# An antibody Fv against a helix-turn-helix domain protein from Aeoliella mucimassa

The Fv covered a two-part surface on its target, a helix-turn-helix domain protein from Aeoliella mucimassa. One part was helical and rich in charged side chains, and the other was a largely nonpolar loop near the C-terminus. Every structure and every effect on binding described here came from a computational model, and none was measured.

Target sequence: MTVPVSRRLLLSREEAAKQLGIGIRTLDAHIKLGNIAHVPMGRLIKLHPQELQRVADEGLPILCPSR

Starting Fv: VH: QVQLKESGPGLVAPSQSLSITCTVSGFSDDLAFDSWIRQPPGKGLEWLGVIVDEDDKEYNSAFLSRLSISKDNSKSQVFLKMNSLQTDDTAIYYCVRLEGNDGLVWGAGTTVTVSS VL: DVLMTQTPLSLPVSLGDQASISCRSSQSVLNSYGNNFLEWYLQKPGQSPQLLIYKASNRYSGVPDRFSGSGSGTDFTLKINRVEAEDLGLYYCFQPLKRPATFGGGTKLEIK

Structure prediction before any mutation:
Amino acid sequence: MTVPVSRRLLLSREEAAKQLGIGIRTLDAHIKLGNIAHVPMGRLIKLHPQELQRVADEGLPILCPSR
Amino acid sequence: QVQLKESGPGLVAPSQSLSITCTVSGFSDDLAFDSWIRQPPGKGLEWLGVIVDEDDKEYNSAFLSRLSISKDNSKSQVFLKMNSLQTDDTAIYYCVRLEGNDGLVWGAGTTVTVSS
Amino acid sequence: DVLMTQTPLSLPVSLGDQASISCRSSQSVLNSYGNNFLEWYLQKPGQSPQLLIYKASNRYSGVPDRFSGSGSGTDFTLKINRVEAEDLGLYYCFQPLKRPATFGGGTKLEIK
Repeated sequence: MTVPVSRRLLLSREEAAKQLGIGIRTLDAHIKLGNIAHVPMGRLIKLHPQELQRVADEGLPILCPSR
Repeated sequence: QVQLKESGPGLVAPSQSLSITCTVSGFSDDLAFDSWIRQPPGKGLEWLGVIVDEDDKEYNSAFLSRLSISKDNSKSQVFLKMNSLQTDDTAIYYCVRLEGNDGLVWGAGTTVTVSS
Repeated sequence: DVLMTQTPLSLPVSLGDQASISCRSSQSVLNSYGNNFLEWYLQKPGQSPQLLIYKASNRYSGVPDRFSGSGSGTDFTLKINRVEAEDLGLYYCFQPLKRPATFGGGTKLEIK
């Protein structure tokens, strides 16, 4: 059964990157650097729609050291 | 250990184009990003732009009309091109890599002088 | 553009002194997660800049603990406890949060 992205509780990395209008490598970098919050589900990384909204409202920093 | 080396033309005439190659050597993380930063003589540092991928770049808006950043992963090279050079584009040009494992590496820089 | 103002422009010290360098941004560099996107760099004579502090207060790997960063929002300070000869050079603050990313004008740490 295929569920539209707007009905899902969590988004895949690919769906999140598409909604934010950024490349998936850029998304993954920001997740790793702590600029985008994520939900680990086993080997998968999921994202809350509310986090995508926060990023859309606030923006992301230029990629920089975080650790 | 990752190392970066910039190679540029040295002296360029006004109105001409600048091309600089940054060659990356050593082991590098798949999730690395490369920036260009310059330092005019006697002045501070100026951020030019960053490349994550050919589809994923950001430029300082002051340079957007004349600056291009690109890369060739098969050659481990990152490129800077800047058109319509003026004398105030004289600077040391640095490439900088942020590794996905939180390693930050600066090249030694290459001096570009814009003069007739 | 976010203007990063460093003071002083020149800071003469004796070895072993404490040094403090100020950086003020024209806009807040604090995000909604409480992170201050403020970095400190040292450029020693004839060398490329090296990262000292990121996110206002975190020491980068290999940076001695005599370096500490503090501040939030628009006002930031780098402190050097017991200045050593290897600490001399140009100090820059940098913000990567607001486009375009911008550096401060620099502070020269030098011997009296």

Residues are numbered sequentially along each chain, without an antibody numbering scheme. At the start, the heavy chain lay against the target helix bearing Arg25, Ala29 and Lys32, while light-chain CDR-L1 reached target Glu51, Arg54 and Glu58. Both chains gripped the target loop from Leu60 to Arg67. Each mutant was made from the best design so far, called the baseline, and compared with it.

## Heavy-chain p.Asp102Asn

Heavy-chain Asp102, in CDR-H3, hydrogen-bonded to the backbone of target Ser66 and Arg67 and rested against Arg67. Its replacement by asparagine kept the shape but removed the charge.

The mutant was expected to be a much stronger binder and became the baseline. Asn102 held no steady target contact. Heavy-chain Phe33 traded target Leu63 for His30, heavy-chain Ser35 took up Leu63, and heavy-chain Val52 reached target Thr26. Heavy-chain Gly100 lost its hydrogen bond to target Lys32, and light-chain Lys55 left target Ser66. These exchanges did not readily explain the gain, though a neutral amide may have been easier to shield from water than a carboxylate.

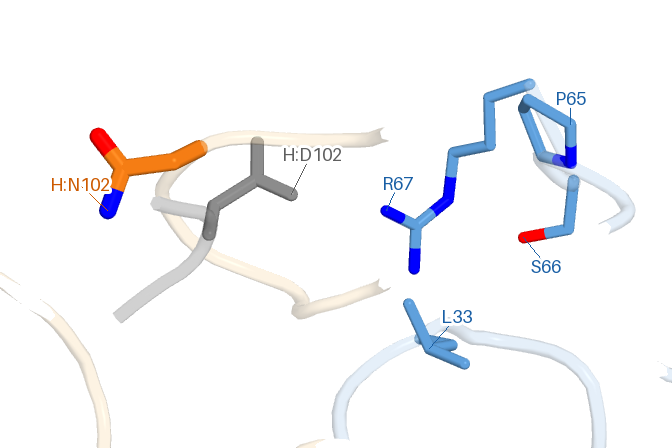
Heavy-chain p.Asp102Asn beside target Leu33, Pro65, Ser66 and Arg67, with the old side chain gray, the new one orange and target residues blue. Here and below, any dashes link polar atoms that lie close in one sampled model; the text goes by what most predictions agree on, which may be fewer bonds.

## Heavy-chain p.Val96Thr and light-chain p.Tyr54Phe

Heavy-chain Val96, at the base of CDR-H3, touched target Leu63. Light-chain framework Tyr54 lay along target Pro65, Ser66 and Arg67 and hydrogen-bonded to the Arg67 backbone. One replacement added a hydroxyl and the other removed one.

Together they were computed to be unfavorable, and the baseline stood. Thr96 had no steady contact, while Phe54 kept the packing without the hydrogen bond. Either a polar group beside leucine or the missing bond could have been responsible.

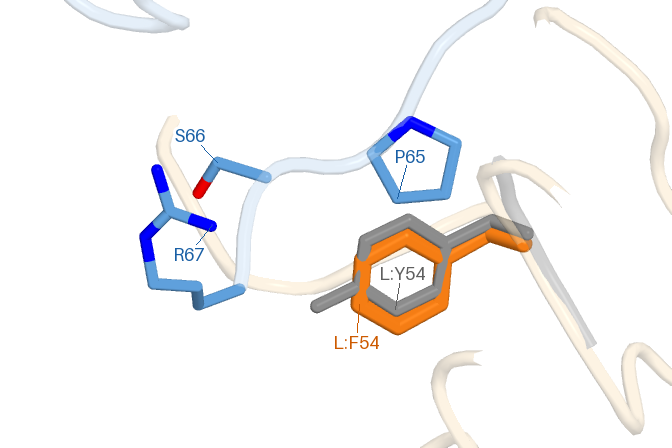
Light-chain p.Tyr54Phe with target Pro65, Ser66 and Arg67, the old binder laid onto the new pose.

## Heavy-chain p.Leu104Val and light-chain p.Asn31Leu

This mutant shortened heavy-chain Leu104, a CDR-H3 residue in contact with target Leu63. It also put leucine in place of light-chain Asn31, which sat against target Glu58 in CDR-L1.

By the model, it was less likely to bind, and it was set aside. The pose shifted: Val104 met target Pro65 instead, and Leu31 only grazed target Glu58 and Gly59. Heavy-chain Phe33 moved from target His30 and Leu33 to Arg25 and Leu63. Leucine was plausibly a poor neighbor for glutamate, but the two replacements could not be separated.

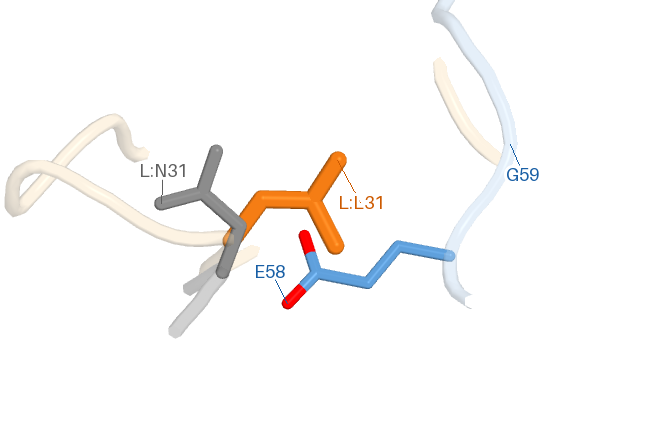
Light-chain p.Asn31Leu with target Glu58 and Gly59, the old binder laid onto the new pose.

## Heavy-chain p.Asp56Asn

In CDR-H2, heavy-chain Asp56 rested on target Gly23 and hydrogen-bonded to its backbone, just before the helix bearing Arg25.

Asparagine was computed to be favorable here, and this mutant became the baseline. Asn56 only brushed target Ile22, Gly23 and Thr26, while heavy-chain Asp30 gained a salt bridge with target Arg25. Removing one negative charge may have left that arginine freer to pair with another, although the local contacts offered little explanation.

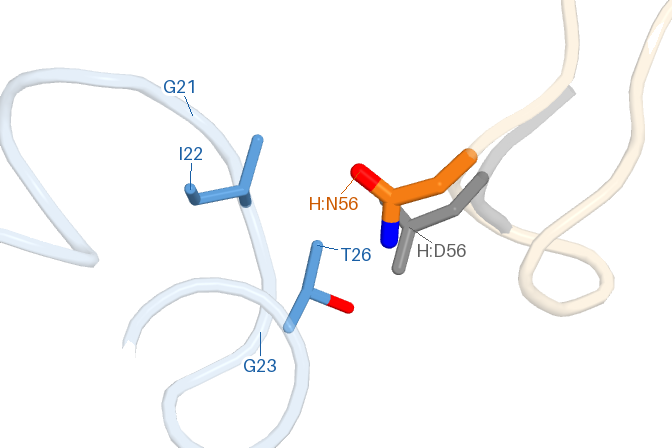
Heavy-chain p.Asp56Asn with target Gly21, Ile22, Gly23 and Thr26, the old binder laid onto the new pose.

## Heavy-chain p.Leu98Asn

Heavy-chain Leu98, in CDR-H3, was nestled against target Leu63 and Cys64. Asparagine offered a similar branched outline with a polar end.

The model made this mutant far less likely to bind, so leucine stayed. No reliable complex was predicted, leaving no new contacts to inspect. An amide in this nonpolar setting would probably have given up water without finding hydrogen-bond partners.

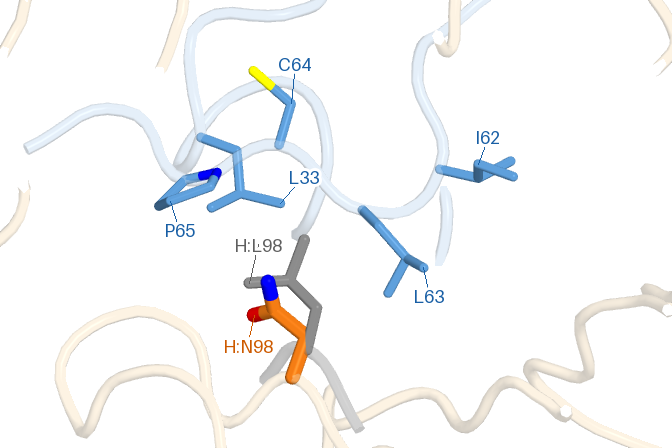
Heavy-chain p.Leu98Asn with target Leu33 and Ile62 to Pro65, the mutant laid onto the earlier pose.

## Light-chain p.Tyr33Arg and p.Leu97Val

Light-chain Tyr33, in CDR-L1, touched target Ala37, Glu51 and Arg54 and hydrogen-bonded to Glu51. Light-chain Leu97, in CDR-L3, covered target Leu60 and Pro61.

With arginine and valine in their places, predicted binding was about the same, and the baseline was kept. Arg33 formed a salt bridge with target Glu51 but also lay against the like-charged Arg54, so attraction and repulsion may have offset each other. Val97 retained only target Pro61.

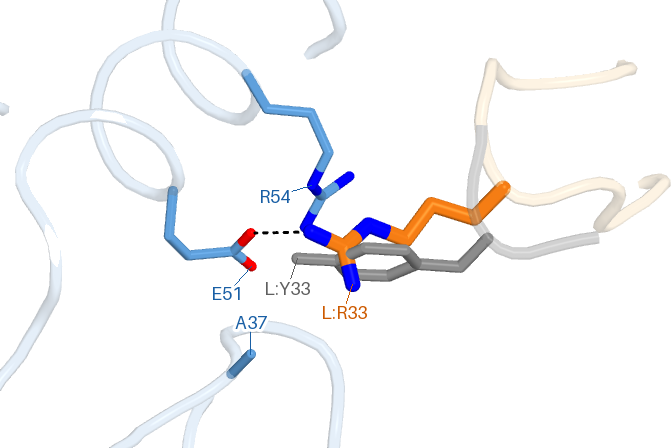
Light-chain p.Tyr33Arg with target Ala37, Glu51 and Arg54.

## Heavy-chain p.Asn102Phe and light-chain p.Glu39Phe

In the current baseline, heavy-chain Asn102 hydrogen-bonded to target Ser66 and leaned on Arg67. Light-chain Glu39, at the end of CDR-L1, lay at the fringe of target Leu63, Cys64 and Pro65. Both became phenylalanine.

A much weaker binder was expected, and neither replacement was kept. Phe102 found no steady partner. Phe39 reached target Cys64, but light-chain Tyr54 lost target Pro65 and its bond to the Arg67 backbone, and the heavy-chain Asp30 salt bridge gave way to a backbone hydrogen bond. Crowding of the target loop was one possible cause, and the loss of the Asn102 hydrogen bonds another.

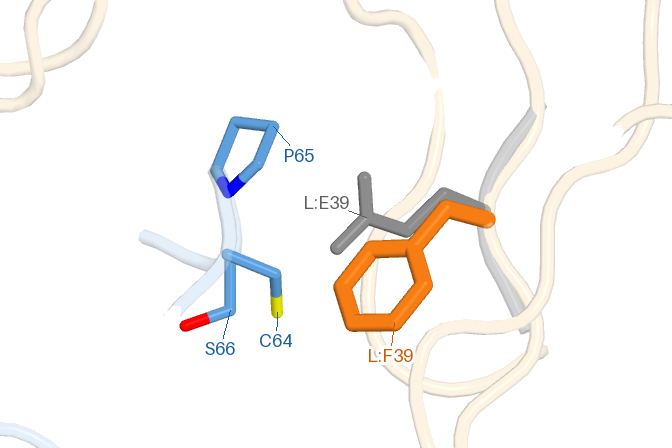
Light-chain p.Glu39Phe with target Cys64, Pro65 and Ser66, the old binder laid onto the new pose.

## Light-chain p.Arg99Lys

Light-chain Arg99, in CDR-L3, donated a hydrogen bond to the backbone of target Leu60.

The replacement was computed to be essentially neutral and was not carried forward. Lys99 made the same bond, suggesting that either long, positively charged donor could serve this carbonyl.

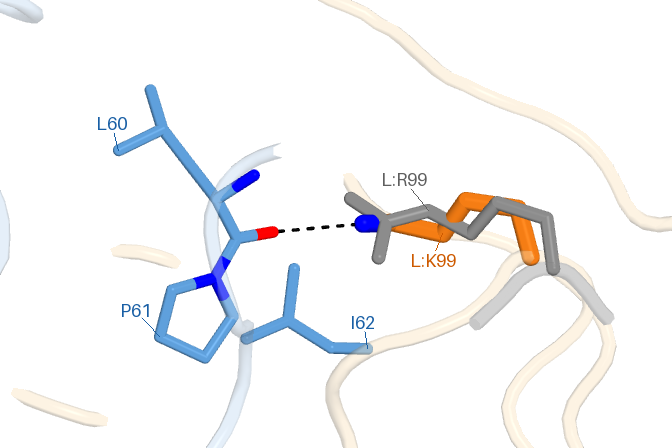
Light-chain p.Arg99Lys with target Leu60, Pro61 and Ile62.

## Light-chain p.Pro96Met

Light-chain Pro96, in CDR-L3, made a backbone-to-backbone hydrogen bond with target Ile62 and touched Cys64. Methionine was also nonpolar, but longer and flexible.

This replacement was computed to be strongly unfavorable, and proline was retained. The model could not place the mutant on the target with confidence. The proline ring may have held its carbonyl in position for the bond, a job that hydrophobicity alone could not do.

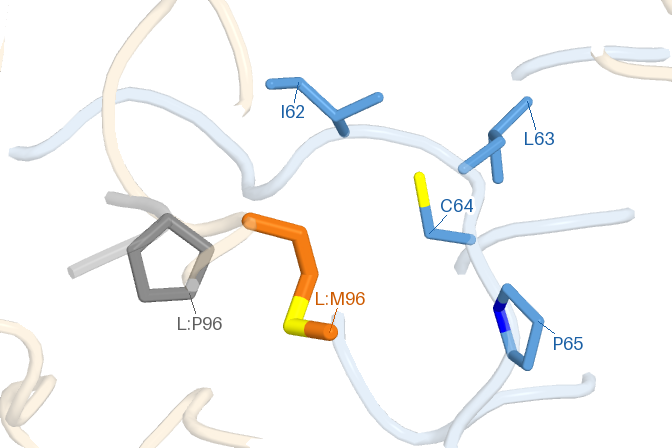
Light-chain p.Pro96Met with target Ile62, Leu63, Cys64 and Pro65.

## Heavy-chain p.Leu31Asn

Heavy-chain Leu31, in CDR-H1, lay across target Arg25 and Ala29 on the helix.

The asparagine mutant was about as likely to bind, by the model, and the baseline remained. Asn31 kept only the Arg25 contact, while heavy-chain Leu104 gained target Pro65. This site apparently did not require a large nonpolar side chain.

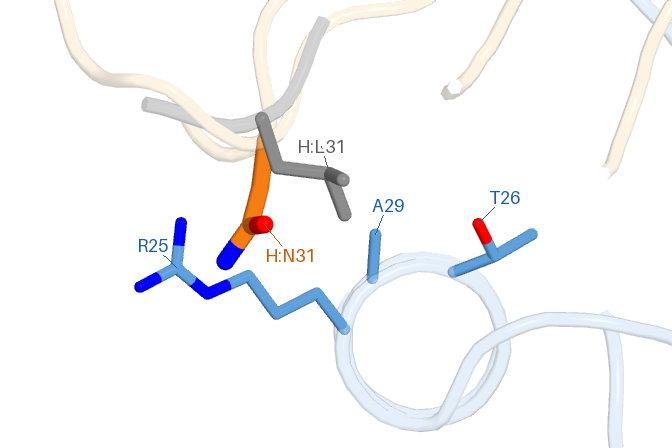
Heavy-chain p.Leu31Asn with target Arg25, Thr26 and Ala29.

## Heavy-chain p.Leu104Tyr

Heavy-chain Leu104 made only glancing contact with target Leu63 in this baseline. Tyrosine supplied a larger, aromatic side chain.

Expected binding strength hardly changed, so leucine was kept. Tyr104 settled against target Leu63, but heavy-chain Asp30 lost its salt bridge with target Arg25. There seemed to be room for a ring, with no net benefit.

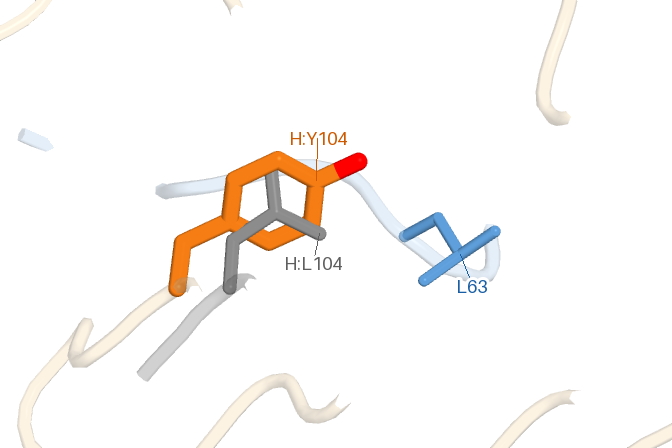
Heavy-chain p.Leu104Tyr with target Leu63.

## Light-chain p.Glu39Asp

This replacement preserved the charge of light-chain Glu39 while shortening a side chain that only skimmed target Leu63, Cys64 and Pro65.

The mutant was far less likely to bind, by the model, and was dropped. It yielded no dependable pose. Such light target contacts did not explain the loss; the full reach of glutamate may have been needed to support neighboring binder loops.

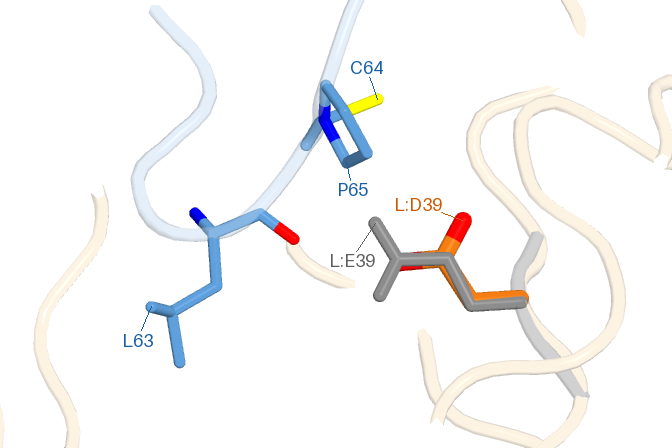
Light-chain p.Glu39Asp with target Leu63, Cys64 and Pro65, the mutant laid onto the earlier pose.

## Light-chain p.Pro96Lys

Lysine brought a flexible, charged side chain to light-chain position 96, where proline bonded to the target Ile62 backbone and touched Cys64.

The result was expected to be a far weaker binder, leaving the baseline unchanged. As with methionine, no convincing complex emerged. The similar outcome for charged and nonpolar replacements pointed to proline's compact, rigid shape as the likely requirement.

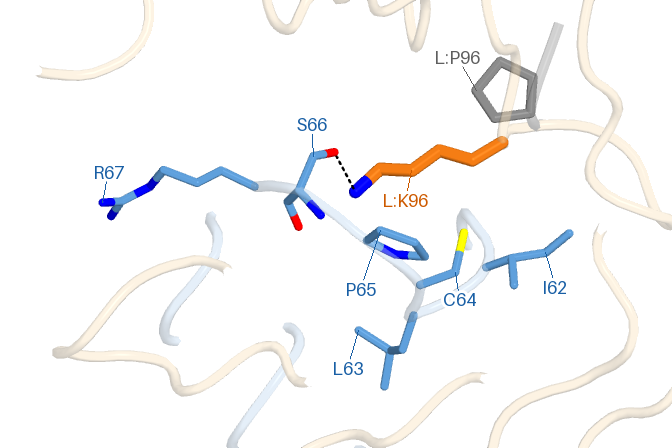
Light-chain p.Pro96Lys with target Ile62 to Arg67.

## Light-chain p.Glu39Trp

Tryptophan placed a bulky ring system at light-chain position 39, where glutamate had just reached target Leu63, Cys64 and Pro65.

It was computed to be strongly unfavorable, and glutamate stayed. Trp39 packed against target Cys64, and heavy-chain Phe33 gained target Thr26. However, light-chain Tyr54 left target Pro65, heavy-chain Ser35 left target Leu63, and the heavy-chain Asp30 salt bridge disappeared. Tyr54 had also lost Pro65 in the phenylalanine mutant, suggesting that rings here disturbed the seating of the target loop. Taken with the aspartate result, this implied a need for both the length and the polarity of glutamate.

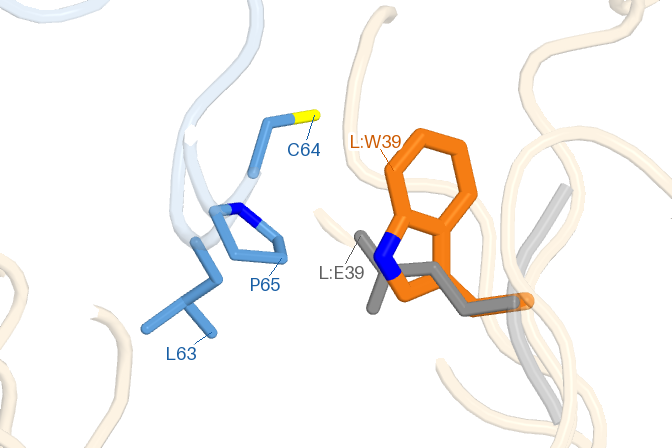
Light-chain p.Glu39Trp with target Leu63, Cys64 and Pro65.

## Heavy-chain p.Leu31Thr and p.Gly100Thr

Heavy-chain Leu31 touched target Arg25 and Ala29, while heavy-chain Gly100, in CDR-H3, scarcely met target Lys32 and Leu33. Both became threonine.

The mutant was expected to be a stronger binder and became the baseline. Thr31 kept target Ala29, and Thr100 fitted against target Ala29, Lys32 and Leu33. The heavy-chain Asp30 salt bridge was lost, as were the light-chain Tyr54 bond to target Arg67 and the light-chain Pro96 contact with target Cys64. Filling the space beside the helix was a plausible source of the gain, but neither replacement was tested alone.

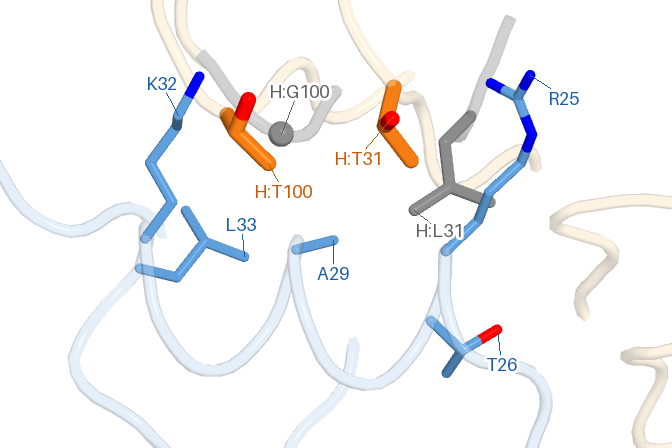
Heavy-chain p.Leu31Thr and p.Gly100Thr with target Arg25, Thr26, Ala29, Lys32 and Leu33.

## The resulting design

The best design combined heavy-chain p.Leu31Thr, p.Asp56Asn, p.Gly100Thr and p.Asp102Asn with the original light chain. Its interface was predicted with confidence, and it was expected to be a much stronger binder than the starting Fv.

Final Fv: VH: QVQLKESGPGLVAPSQSLSITCTVSGFSDDTAFDSWIRQPPGKGLEWLGVIVDEDNKEYNSAFLSRLSISKDNSKSQVFLKMNSLQTDDTAIYYCVRLETNNGLVWGAGTTVTVSS VL: DVLMTQTPLSLPVSLGDQASISCRSSQSVLNSYGNNFLEWYLQKPGQSPQLLIYKASNRYSGVPDRFSGSGSGTDFTLKINRVEAEDLGLYYCFQPLKRPATFGGGTKLEIK

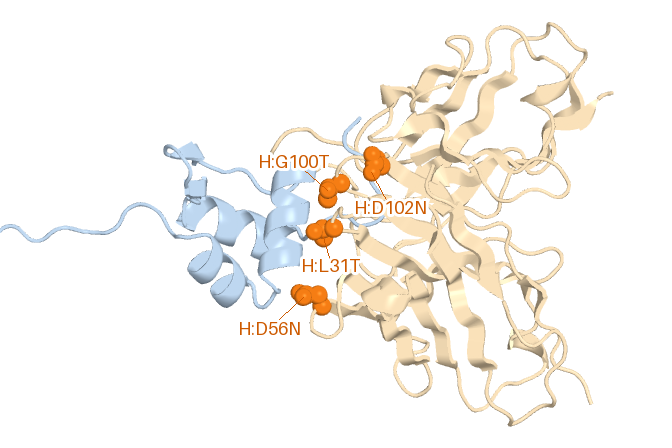
The whole final complex, with the target pale blue, the binder pale orange and side chains that differ from the start as orange spheres.

## What the predictions favored on this target

The predictions favored a close, mostly nonpolar fit around target Leu60 to Pro65. Heavy-chain Leu98 covered target Leu63, Cys64 and Pro65, heavy-chain Trp47 met target Ile62, and light-chain Phe37 and Tyr54 added aromatic packing along the loop. The loop's backbone was engaged by rigid light-chain Pro96 and by a donor at light-chain 99, either arginine or lysine. Light-chain Glu39 was best left alone despite its slight contacts.

On the target helix bearing Ala29, the model preferred heavy-chain Phe33 flanked by the threonine pair at heavy-chain 31 and 100. Neutral asparagine outperformed aspartate at both heavy-chain 56 and 102, and in the final complex Asn56 hydrogen-bonded to target Gly23 and Thr26. Light-chain Ser32 and Tyr33 supplied hydrogen bonds to target Glu58 and Glu51, respectively.

The clearest changes to avoid were a polar amide at heavy-chain 98, long flexible side chains at light-chain 96, and shorter or aromatic ones at light-chain 39. Adding a contact or a salt bridge did not by itself improve predicted binding, and the best design did without the salt bridge to target Arg25.